# Editing a minibinder against a Mucilaginibacter Clp protease subunit

The target is the proteolytic subunit of the ATP-dependent Clp protease from Mucilaginibacter, and the sequence used may cover just one domain. The site is a mostly helical surface, with some strand and loop, that mixes hydrophobic and polar side chains.

Target sequence: MKIYLYDTETDCIGSGSLSSAYVKSQLDAAAGADVAVHISSVGGSAFDAIAIYDLLKKYPGNVTTYIDALAASAASVVAMAGGKIVMSKYALLMIHKPMVGSGGNADELLKDVQMLNVVQSRLAQIYMDKSGLDGVTVNSLINSVTWMTAGNLNSEPVVSSLHQSKFRPQWQVSFHYNDCSCEFL

Starting minibinder, 63 residues: SNSDDDEDNNRFLVKTNFLAMAAARGDRETARRVLRSIEEQFPDREVPEFRYPDGTPVTLPEQ

Predicted complex (target, then binder):
């Protein structure tokens, strides 16, 4: 059985056919048969990603996750749930700190900081379990600013061309990179 | 094998992608840690050469 977690103009991880409720309904319908989860997503709700991760890990059949173009942020968490992870030749796996749109007084902002730290701790454990890397290394990867190439690096095998020095840190990275308005809360 | 081979293949895949990401960010310390982890766990696998933004290759210091 195949499940497609592909972003649309309106949907990302946590909404529509990328929601944890939808994934659960598909897993129930698969009834223990092997499942292929195909991913092409910039991310979305971290809580939905953790829920999807747990649903896939508890699923009694074999789960293979396929990174078809991009598994970034919350979508990378879902990719980690595969008993086998398969990645297309030009696909990307990217991780960064969880984020939330926040406002209010100091107490409200501090609560959001505390929540983000708990979410980051859970994500770090998932990445550690899957990679076998230690917590210092994984947290360094999560804490690094995510670079995006200017939007015209789009089709070439990128490893040999990624050393171009025109990349800049983006201090304002919302869930990626244009169009998904999903928030961690 | 099966689930053990998949676990090793998953770890190699995830580590090599994390190495690529650390290299692209110019994070030399993290890139070296990840590369060392790959070479220790998978000494017989070929690792793609990744480069920092200045074009220098990710390598381990001589020890």
């Amino acid at each position: 059985m195949k499940i497609y977690l592909y972003d649309t103009e309106t949907d990302c991880i946590g909404s529509g056919s990328l929601s944890s409720a939808y994934v659960k309904s598909q897993l129930d319908a698969a009834a223990g048969a092997d499942v292929a989860v195909h991913i092409s997503s910039v991310g979305g709700s971290a809580f939905d990603a953790i829920a999807i991760y747990d649903l896939l890990k508890k699923y009694p059949g074999n789960v293979t996750t396929y990174i078809d173009a991009l598994a970034a942020s919350a979508a990378s968490v879902v990719a980690m749930a595969g008993g086998k992870i398969v990645m297309s030749k030009y696909a990307l796996l990217m991780i960064h700190k969880p984020m939330v749109g926040s406002g209010g007084n100091a107490d409200e902002l501090l609560k959001d900081v505390q929540m983000l730290n708990v979410v980051q701790s859970r994500l770090a454990q998932i990445y550690m379990d899957k990679s076998g890397l230690d917590g210092v290394t994984v947290n360094s990867l999560i804490n690094s600013v995510t670079w995006m190439t200017a939007g015209n690096l789009n089709s070439e095998p990128v490893v040999s061309s990624l050393h171009q020095s025109k990349f800049r840190p983006q201090w304002q990275v919302s869930f990626h990179y244009n169009d998904c308005s999903c928030e961690f809360l | 094998s099966n689930s053990d081979d998949d676990e090793d293949n998953n770890r190699f895949l995830v580590k090599t992608n994390f190495l690529a990401m650390a290299a692209a960010r110019g994070d030399r310390e993290t890139a070296r840690r990840v590369l060392r982890s790959i070479e220790e766990q998978f000494p017989d696998r070929e690792v793609p050469e990744f480069r920092y933004p200045d074009g220098t290759p990710v390598t381990l210091p001589e020890q």

All structures and binding changes here are a computer model's predictions, not measurements.

At the start, the binder's first helix runs across the site, from Asp6 and Asn10 near target Lys84, through Leu13, Asn17 and Phe18, to Arg25 near target Ser144. Its second helix contributes Thr30 and Val34. Each step edits the parent, meaning the best design so far, and is compared with it.

## Step 1: p.Asn17Glu and p.Val34Ala

With p.Asn17Glu and p.Val34Ala together, computed binding goes down sharply. In the parent, Asn17 rests against target Met87 and Leu93, while Val34 meets target Leu133. The variant cannot be placed reliably, so its contacts are unknown. A charge beside hydrophobic residues could be costly, as could a shorter side chain at 34, but the effects cannot be separated. Neither edit is kept.

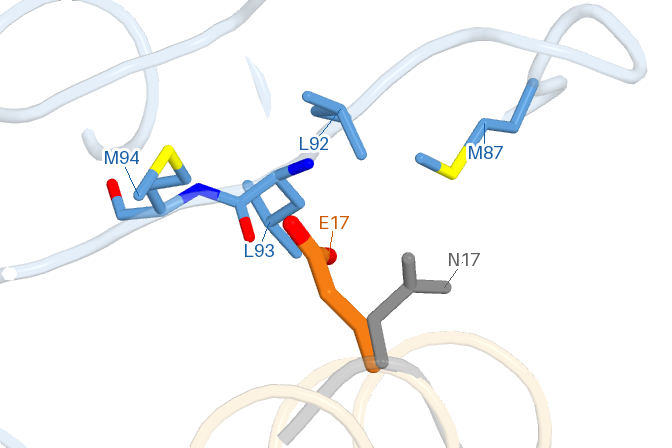
Binder p.Asn17Glu overlaid on the parent's pose, with the old side chain gray, the new one orange, and target Met87, Leu92, Leu93 and Met94 blue. Throughout, dashed lines are the polar contacts of just the one model drawn; the text follows the consensus of the predictions, so the two can differ.

## Step 2: p.Leu13Asn

The p.Leu13Asn variant is far less likely to bind, by the model, and is dropped. Binder Leu13 lies against target Ile85 and Met87, both nonpolar strand residues. Asparagine is similar in size, but its amide needs hydrogen-bond partners that those side chains hardly offer. That mismatch is a plausible cause, though there is no dependable structure to check it against.

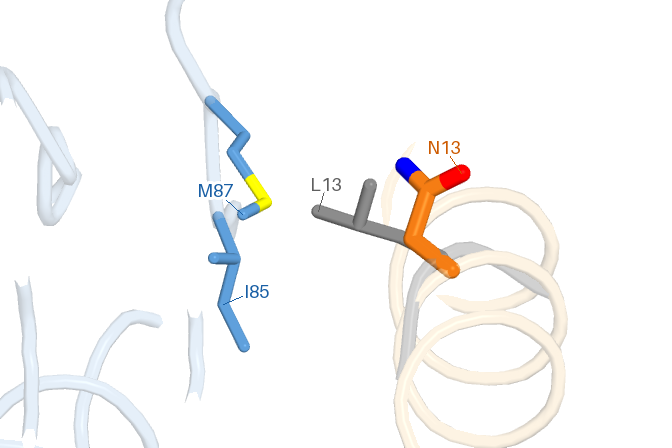
Binder p.Leu13Asn overlaid on the parent's pose, beside target Ile85 and Met87.

## Step 3: p.Arg11Ser and p.Arg25Trp

Combining p.Arg11Ser with p.Arg25Trp leaves computed binding about level. Binder Arg11 touches target Ser131 and Gly132, whereas serine hydrogen-bonds to the Ser131 backbone. Binder Arg25 bonds to the backbone of target Ile95 and Leu141 and touches Ser144 and Trp147. Tryptophan gives up those bonds and lies against target Ser144, Val145 and Met148. Gains and losses may cancel, and the parent stays.

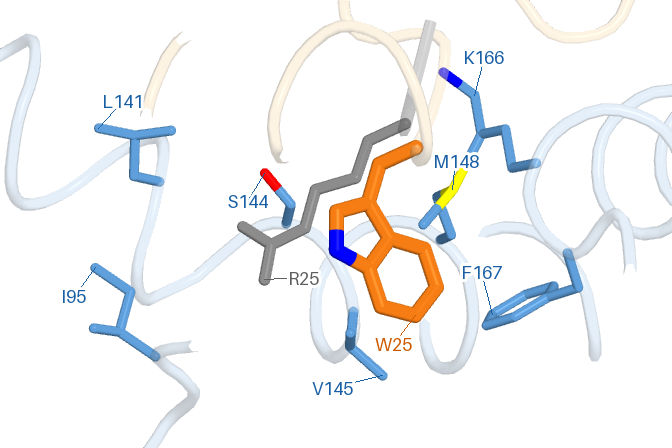
Binder p.Arg25Trp among target residues including Ile95, Leu141, Ser144, Val145 and Met148.

## Step 4: p.Lys15Leu

With p.Lys15Leu, computed binding goes up. Binder Lys15 touches target Leu133, and leucine keeps that contact while also reaching Ser131. A branched hydrocarbon probably suits the target's loop leucine better than a flexible, charged chain does.

The binder also shifts. Its Arg11 and Gln41 gain hydrogen bonds to the backbone of target Asp129 and Ser131 respectively, and its Phe18 reaches target Met80. Meanwhile, binder Asn10 leaves target Lys130 and binder Arg11 leaves target Gly132. The benefit may therefore extend beyond the leucine itself. This variant becomes the parent.

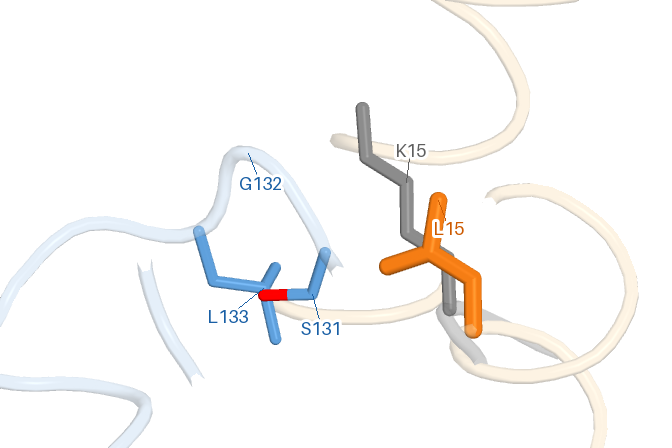
Binder p.Lys15Leu next to target Ser131, Gly132 and Leu133.

## Step 5: p.Asn10Ser and p.Ala20Gly

The design carrying p.Asn10Ser and p.Ala20Gly is expected to be a stronger binder. Binder Asn10 bonds to the backbone of target Gly83 and Ile85 and touches Lys84 and Ile85, while serine keeps only the bond and packing with Ile85. Binder Ala20 grazes target Val159, and glycine has no consistent partner.

The pose moves again: binder Arg11 switches its backbone bond from target Asp129 to Lys130, and binder Val14 and Phe18 lose target Ser131 and Met80 respectively. These contacts do not explain the gain, and neither edit can be credited alone. Both are carried forward.

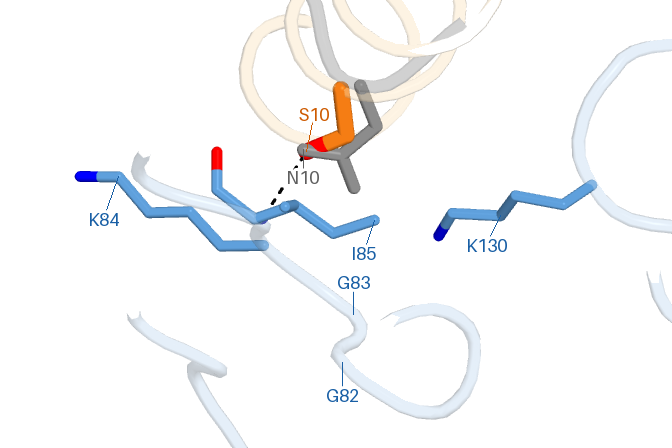
Binder p.Asn10Ser with target Gly82, Gly83, Lys84, Ile85 and Lys130.

## Step 6: p.Arg25Ala

The p.Arg25Ala variant scores above the parent and replaces it. Binder Arg25 at this point bonds to the backbone of target Leu141 and touches Ser144. Alanine loses the bond but sits against both Ser144 and Met148. Elsewhere, binder Phe18, Met21 and Asp27 pick up target Met80, Leu93 and Ser144 respectively.

A small, helix-favoring residue may let its neighbors settle against the target. That does not rule out bulk here, since tryptophan is tolerated alongside another edit in step 3.

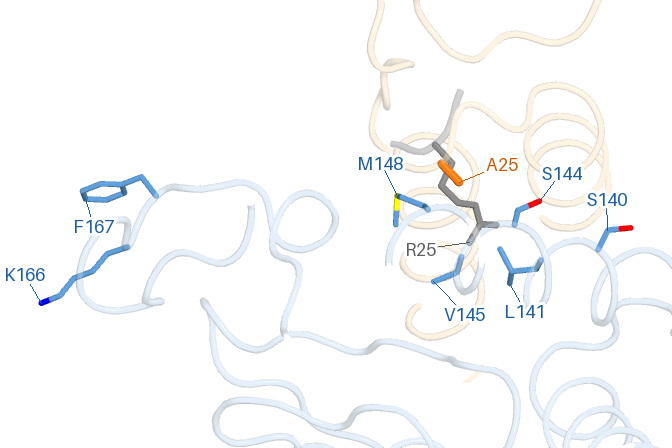
Binder p.Arg25Ala near target residues including Leu141, Ser144, Val145 and Met148.

## Step 7: p.Gly20Trp

After p.Gly20Trp, computed binding is essentially unchanged. Binder Gly20 only brushes target Trp171, whereas tryptophan lies against Leu92, Met94 and Val159, and binder Pro53 gains target Val158. There appears to be room for a large ring, but the added contact brings no predicted advantage. Glycine stays.

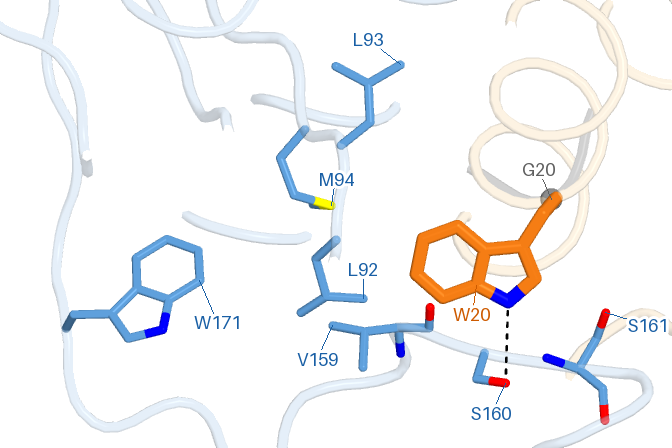
Binder p.Gly20Trp with target residues including Leu92, Met94, Val159 and Trp171.

## Step 8: p.Arg11Asn

With p.Arg11Asn, the design is expected to be a weaker binder. Binder Arg11 lies along target Lys130 and Ser131 and bonds to the Lys130 backbone, while asparagine makes only glancing contact with Lys130. The likely problem is that nothing replaces the lost interactions, whereas the serine in step 3, though also short, finds a backbone bond of its own. The parent keeps arginine.

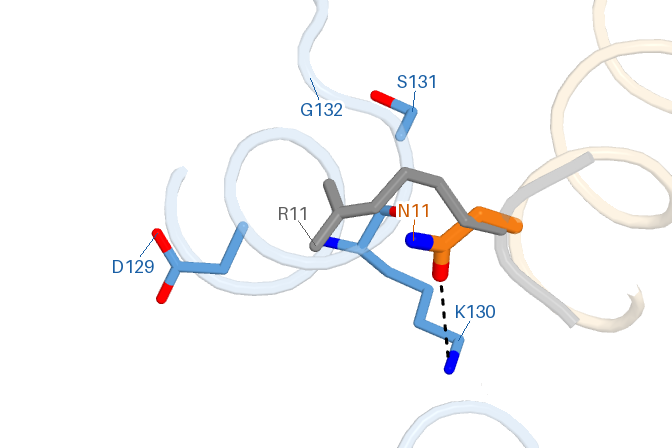
Binder p.Arg11Asn beside target Asp129, Lys130, Ser131 and Gly132.

## Step 9: p.Phe18Gln

The edit p.Phe18Gln sends computed binding down steeply and is discarded. Binder Phe18 occupies a largely hydrophobic pocket formed by target Met80, Ile95, Tyr127, Ser131, Leu133 and Leu141. No trustworthy arrangement emerges for the variant. Presumably a flexible polar amide cannot replace the broad, flat, nonpolar ring in such surroundings.

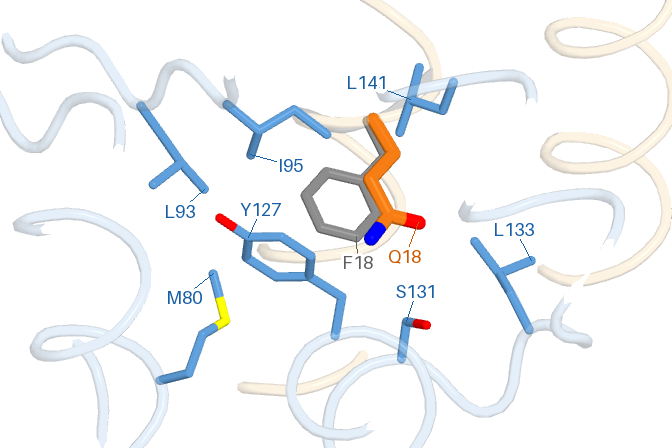
Binder p.Phe18Gln overlaid on the parent's pose, among target residues including Met80, Ile95, Tyr127, Leu133 and Leu141.

## Step 10: p.Ala24Tyr and p.Gln41Ile

Together, p.Ala24Tyr and p.Gln41Ile score below the parent, and neither is kept. Binder Ala24 touches target Trp171, while tyrosine meets Met148 instead. On the binder's second helix, Gln41 bonds to the backbone of target Ser131. Isoleucine's side chain cannot do that and scarcely reaches the serine. Binder Phe18 also loses target Met80. Either edit, or both, could be responsible.

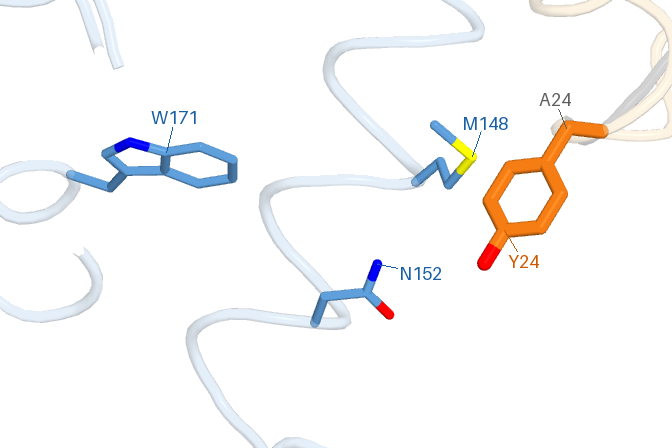
Binder p.Ala24Tyr with target Met148, Asn152 and Trp171.

## Step 11: p.Ser10Asn

The reversion p.Ser10Asn scores about level with the parent. Asparagine retains serine's interactions with target Ile85, adds backbone bonds to Gly82 and Gly83, and touches Lys84. Binder Val14 regains target Ser131, but binder Arg11 loses its bond to target Lys130 and binder Met21 loses target Ile95.

Local gains may be offset farther along the helix. The result also cautions against attributing step 5 to serine alone. Ser10 remains in the parent.

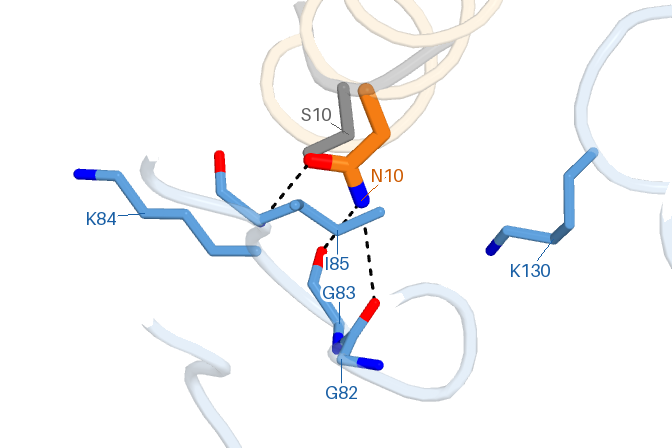
Binder p.Ser10Asn beside target Gly82, Gly83, Lys84, Ile85 and Lys130.

## Step 12: p.Asp27Gln

The p.Asp27Gln variant is less likely to bind, by the model. Asp27, in the loop between the binder's first and second helices, touches and hydrogen-bonds to target Ser144. Glutamine keeps the contact without the bond, and binder Phe18 loses target Met80. The shorter carboxylate is probably better placed to accept a bond from the serine hydroxyl. Aspartate is retained.

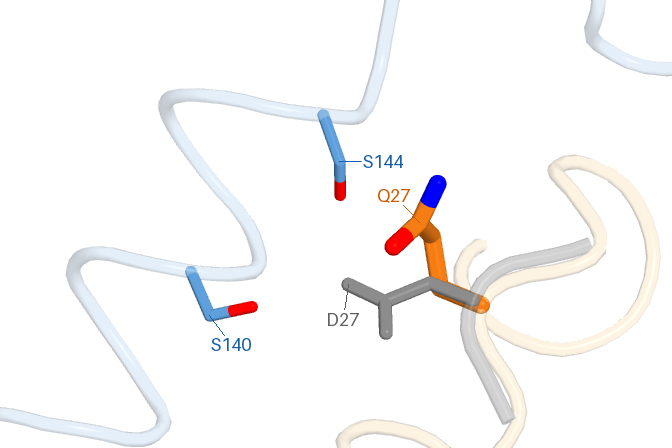
Binder p.Asp27Gln next to target Ser140 and Ser144.

## Step 13: p.Asp6Arg and p.Ser10Asp

With p.Asp6Arg and p.Ser10Asp, the design scores far below the parent, so both are left behind. Binder position 6 touches target Lys84 before and after. Binder Asp10 keeps serine's bond to the backbone of target Ile85, but leans on Lys84 instead of Ile85. Binder Arg11 even gains a backbone bond to target Asp129, and binder Val14 reaches target Ser131.

The contacts alone do not account for so large a drop. Arginine might repel the target's Lys84, or aspartate might sit poorly near backbone carbonyls, but neither edit is tested alone.

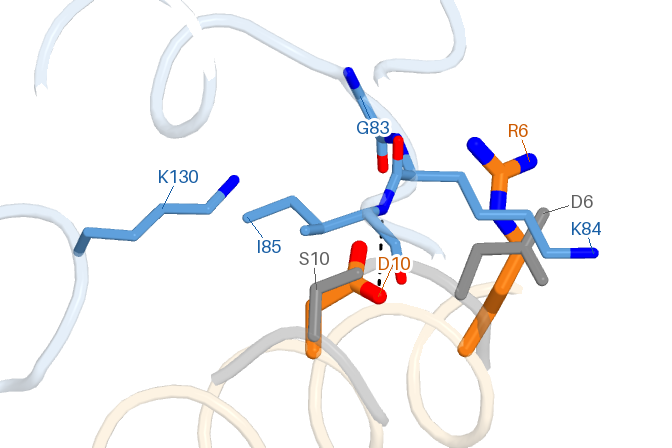
Binder p.Ser10Asp and p.Asp6Arg with target Gly83, Lys84, Ile85 and Lys130.

## Step 14: p.Arg11Lys

Under p.Arg11Lys, computed binding holds roughly steady, and the parent is unchanged. Lysine stays against target Ser131 but lacks arginine's contact and backbone bond with Lys130. That bond therefore looks dispensable. Across arginine, lysine, serine and asparagine, the tolerated residues are those that engage target Ser131.

Binder Phe18 loses target Met80 here too, so that loss alone is a poor explanation for the declines in steps 10 and 12.

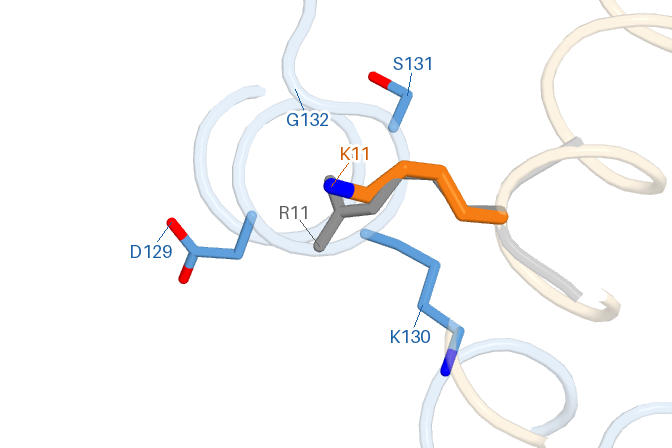
Binder p.Arg11Lys near target Asp129, Lys130, Ser131 and Gly132.

## Step 15: p.Phe18Trp

The p.Phe18Trp design is expected to be a much weaker binder and is set aside. Tryptophan touches the same pocket residues as phenylalanine and adds a bond to the backbone of target Leu93. Its neighbors rearrange: binder Val14 reaches target Leu93, binder Asn17 trades target Met87 for a Leu93 backbone bond, and binder Met21 trades target Ile95 for Leu92.

Nothing in those contacts clearly explains the size of the loss. One possibility is that the larger ring fits the pocket poorly and disturbs the seating of the helix.

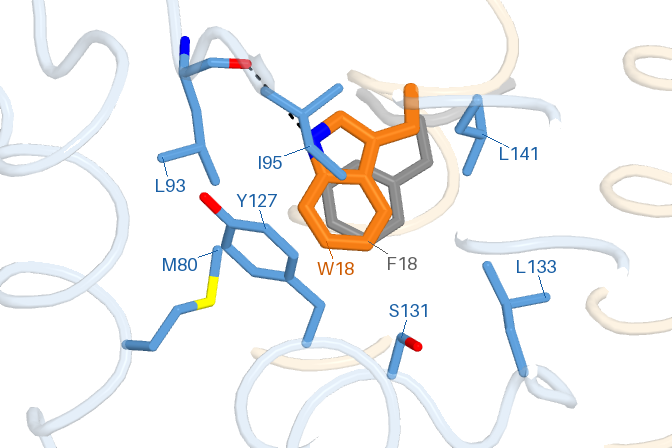
Binder p.Phe18Trp among target residues including Met80, Leu93, Ile95, Tyr127 and Leu141.

## Step 16: p.Thr30Gln

With p.Thr30Gln, computed binding goes down. Thr30, on the binder's second helix, rests against target Ser140 and Leu141. Glutamine retains only Ser140, and binder Phe18 again loses target Met80. Threonine's compact, methyl-bearing branch probably suits the target leucine better than a long polar chain does. Threonine stays.

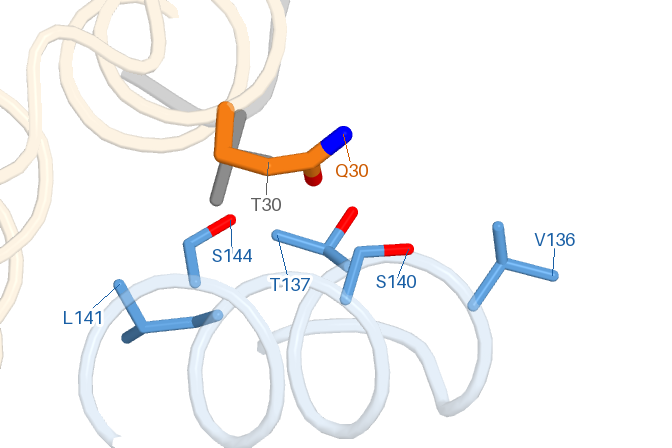
Binder p.Thr30Gln with target Val136, Thr137, Ser140, Leu141 and Ser144.

## Step 17: p.Ser10Asn and p.Leu15Tyr

Pairing p.Ser10Asn with p.Leu15Tyr makes the design far less likely to bind, by the model, and neither edit is adopted. The parent's Ser10 engages target Ile85 and its Leu15 lies against target Ser131 and Leu133, but the variant's placement is too uncertain to read. Because p.Ser10Asn alone is neutral on this same parent, suspicion falls on the tyrosine, alone or in combination. Its rigid ring may be too bulky beside the target loop.

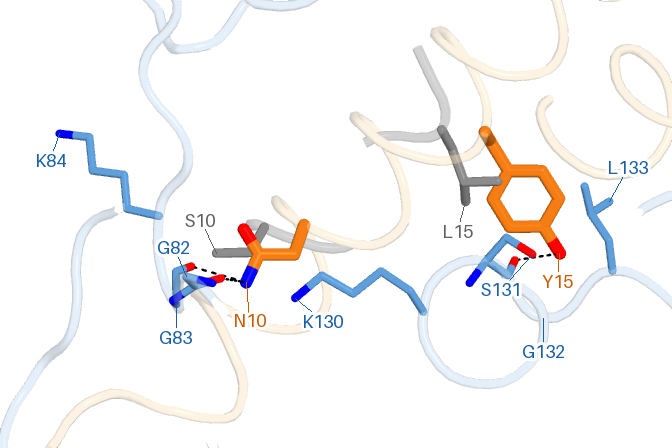
Binder p.Ser10Asn and p.Leu15Tyr overlaid on the parent's pose, near target residues including Gly83, Lys84, Ser131 and Leu133.

## The final design: p.Asn10Ser, p.Lys15Leu, p.Ala20Gly and p.Arg25Ala

The best design overall is the one made in step 6. It scores far above the start, and its interface is predicted with confidence.

Final sequence: SNSDDDEDNSRFLVLTNFLGMAAAAGDRETARRVLRSIEEQFPDREVPEFRYPDGTPVTLPEQ

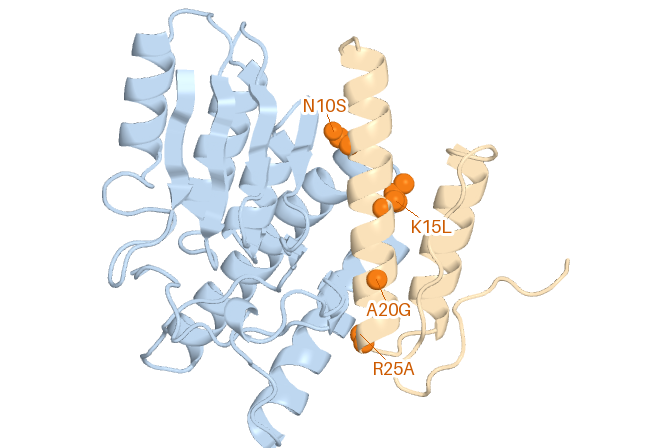
The whole final complex, with the target pale blue, the binder pale orange, and side chains that differ from the start as orange spheres.

## What this target wants from a binder

The predictions favor a helix with a well-fitted hydrophobic face: binder Phe18 in the pocket around target Ile95, Tyr127 and Leu141, binder Leu13 on target Ile85 and Met87, and binder Leu15 against target Leu133. Alanine is preferred to arginine at binder position 25.

Around that core, they favor binder Asp27 bonding to target Ser144, a compact Thr30 against target Leu141, and a residue at 11, such as arginine or lysine, that reaches target Ser131. Binder position 10 accepts serine or asparagine, both neutral partners for the target backbone, and position 20 tolerates glycine or tryptophan.

In the binder, the predictions argue against polar amides at 13 and 18, tryptophan at 18, asparagine at 11, glutamine at 27 or 30, and probably tyrosine at 15. Keeping Asp6, Asn17, Ala24, Val34 and Gln41 and avoiding aspartate at 10 also looks prudent, although that evidence comes only from paired edits.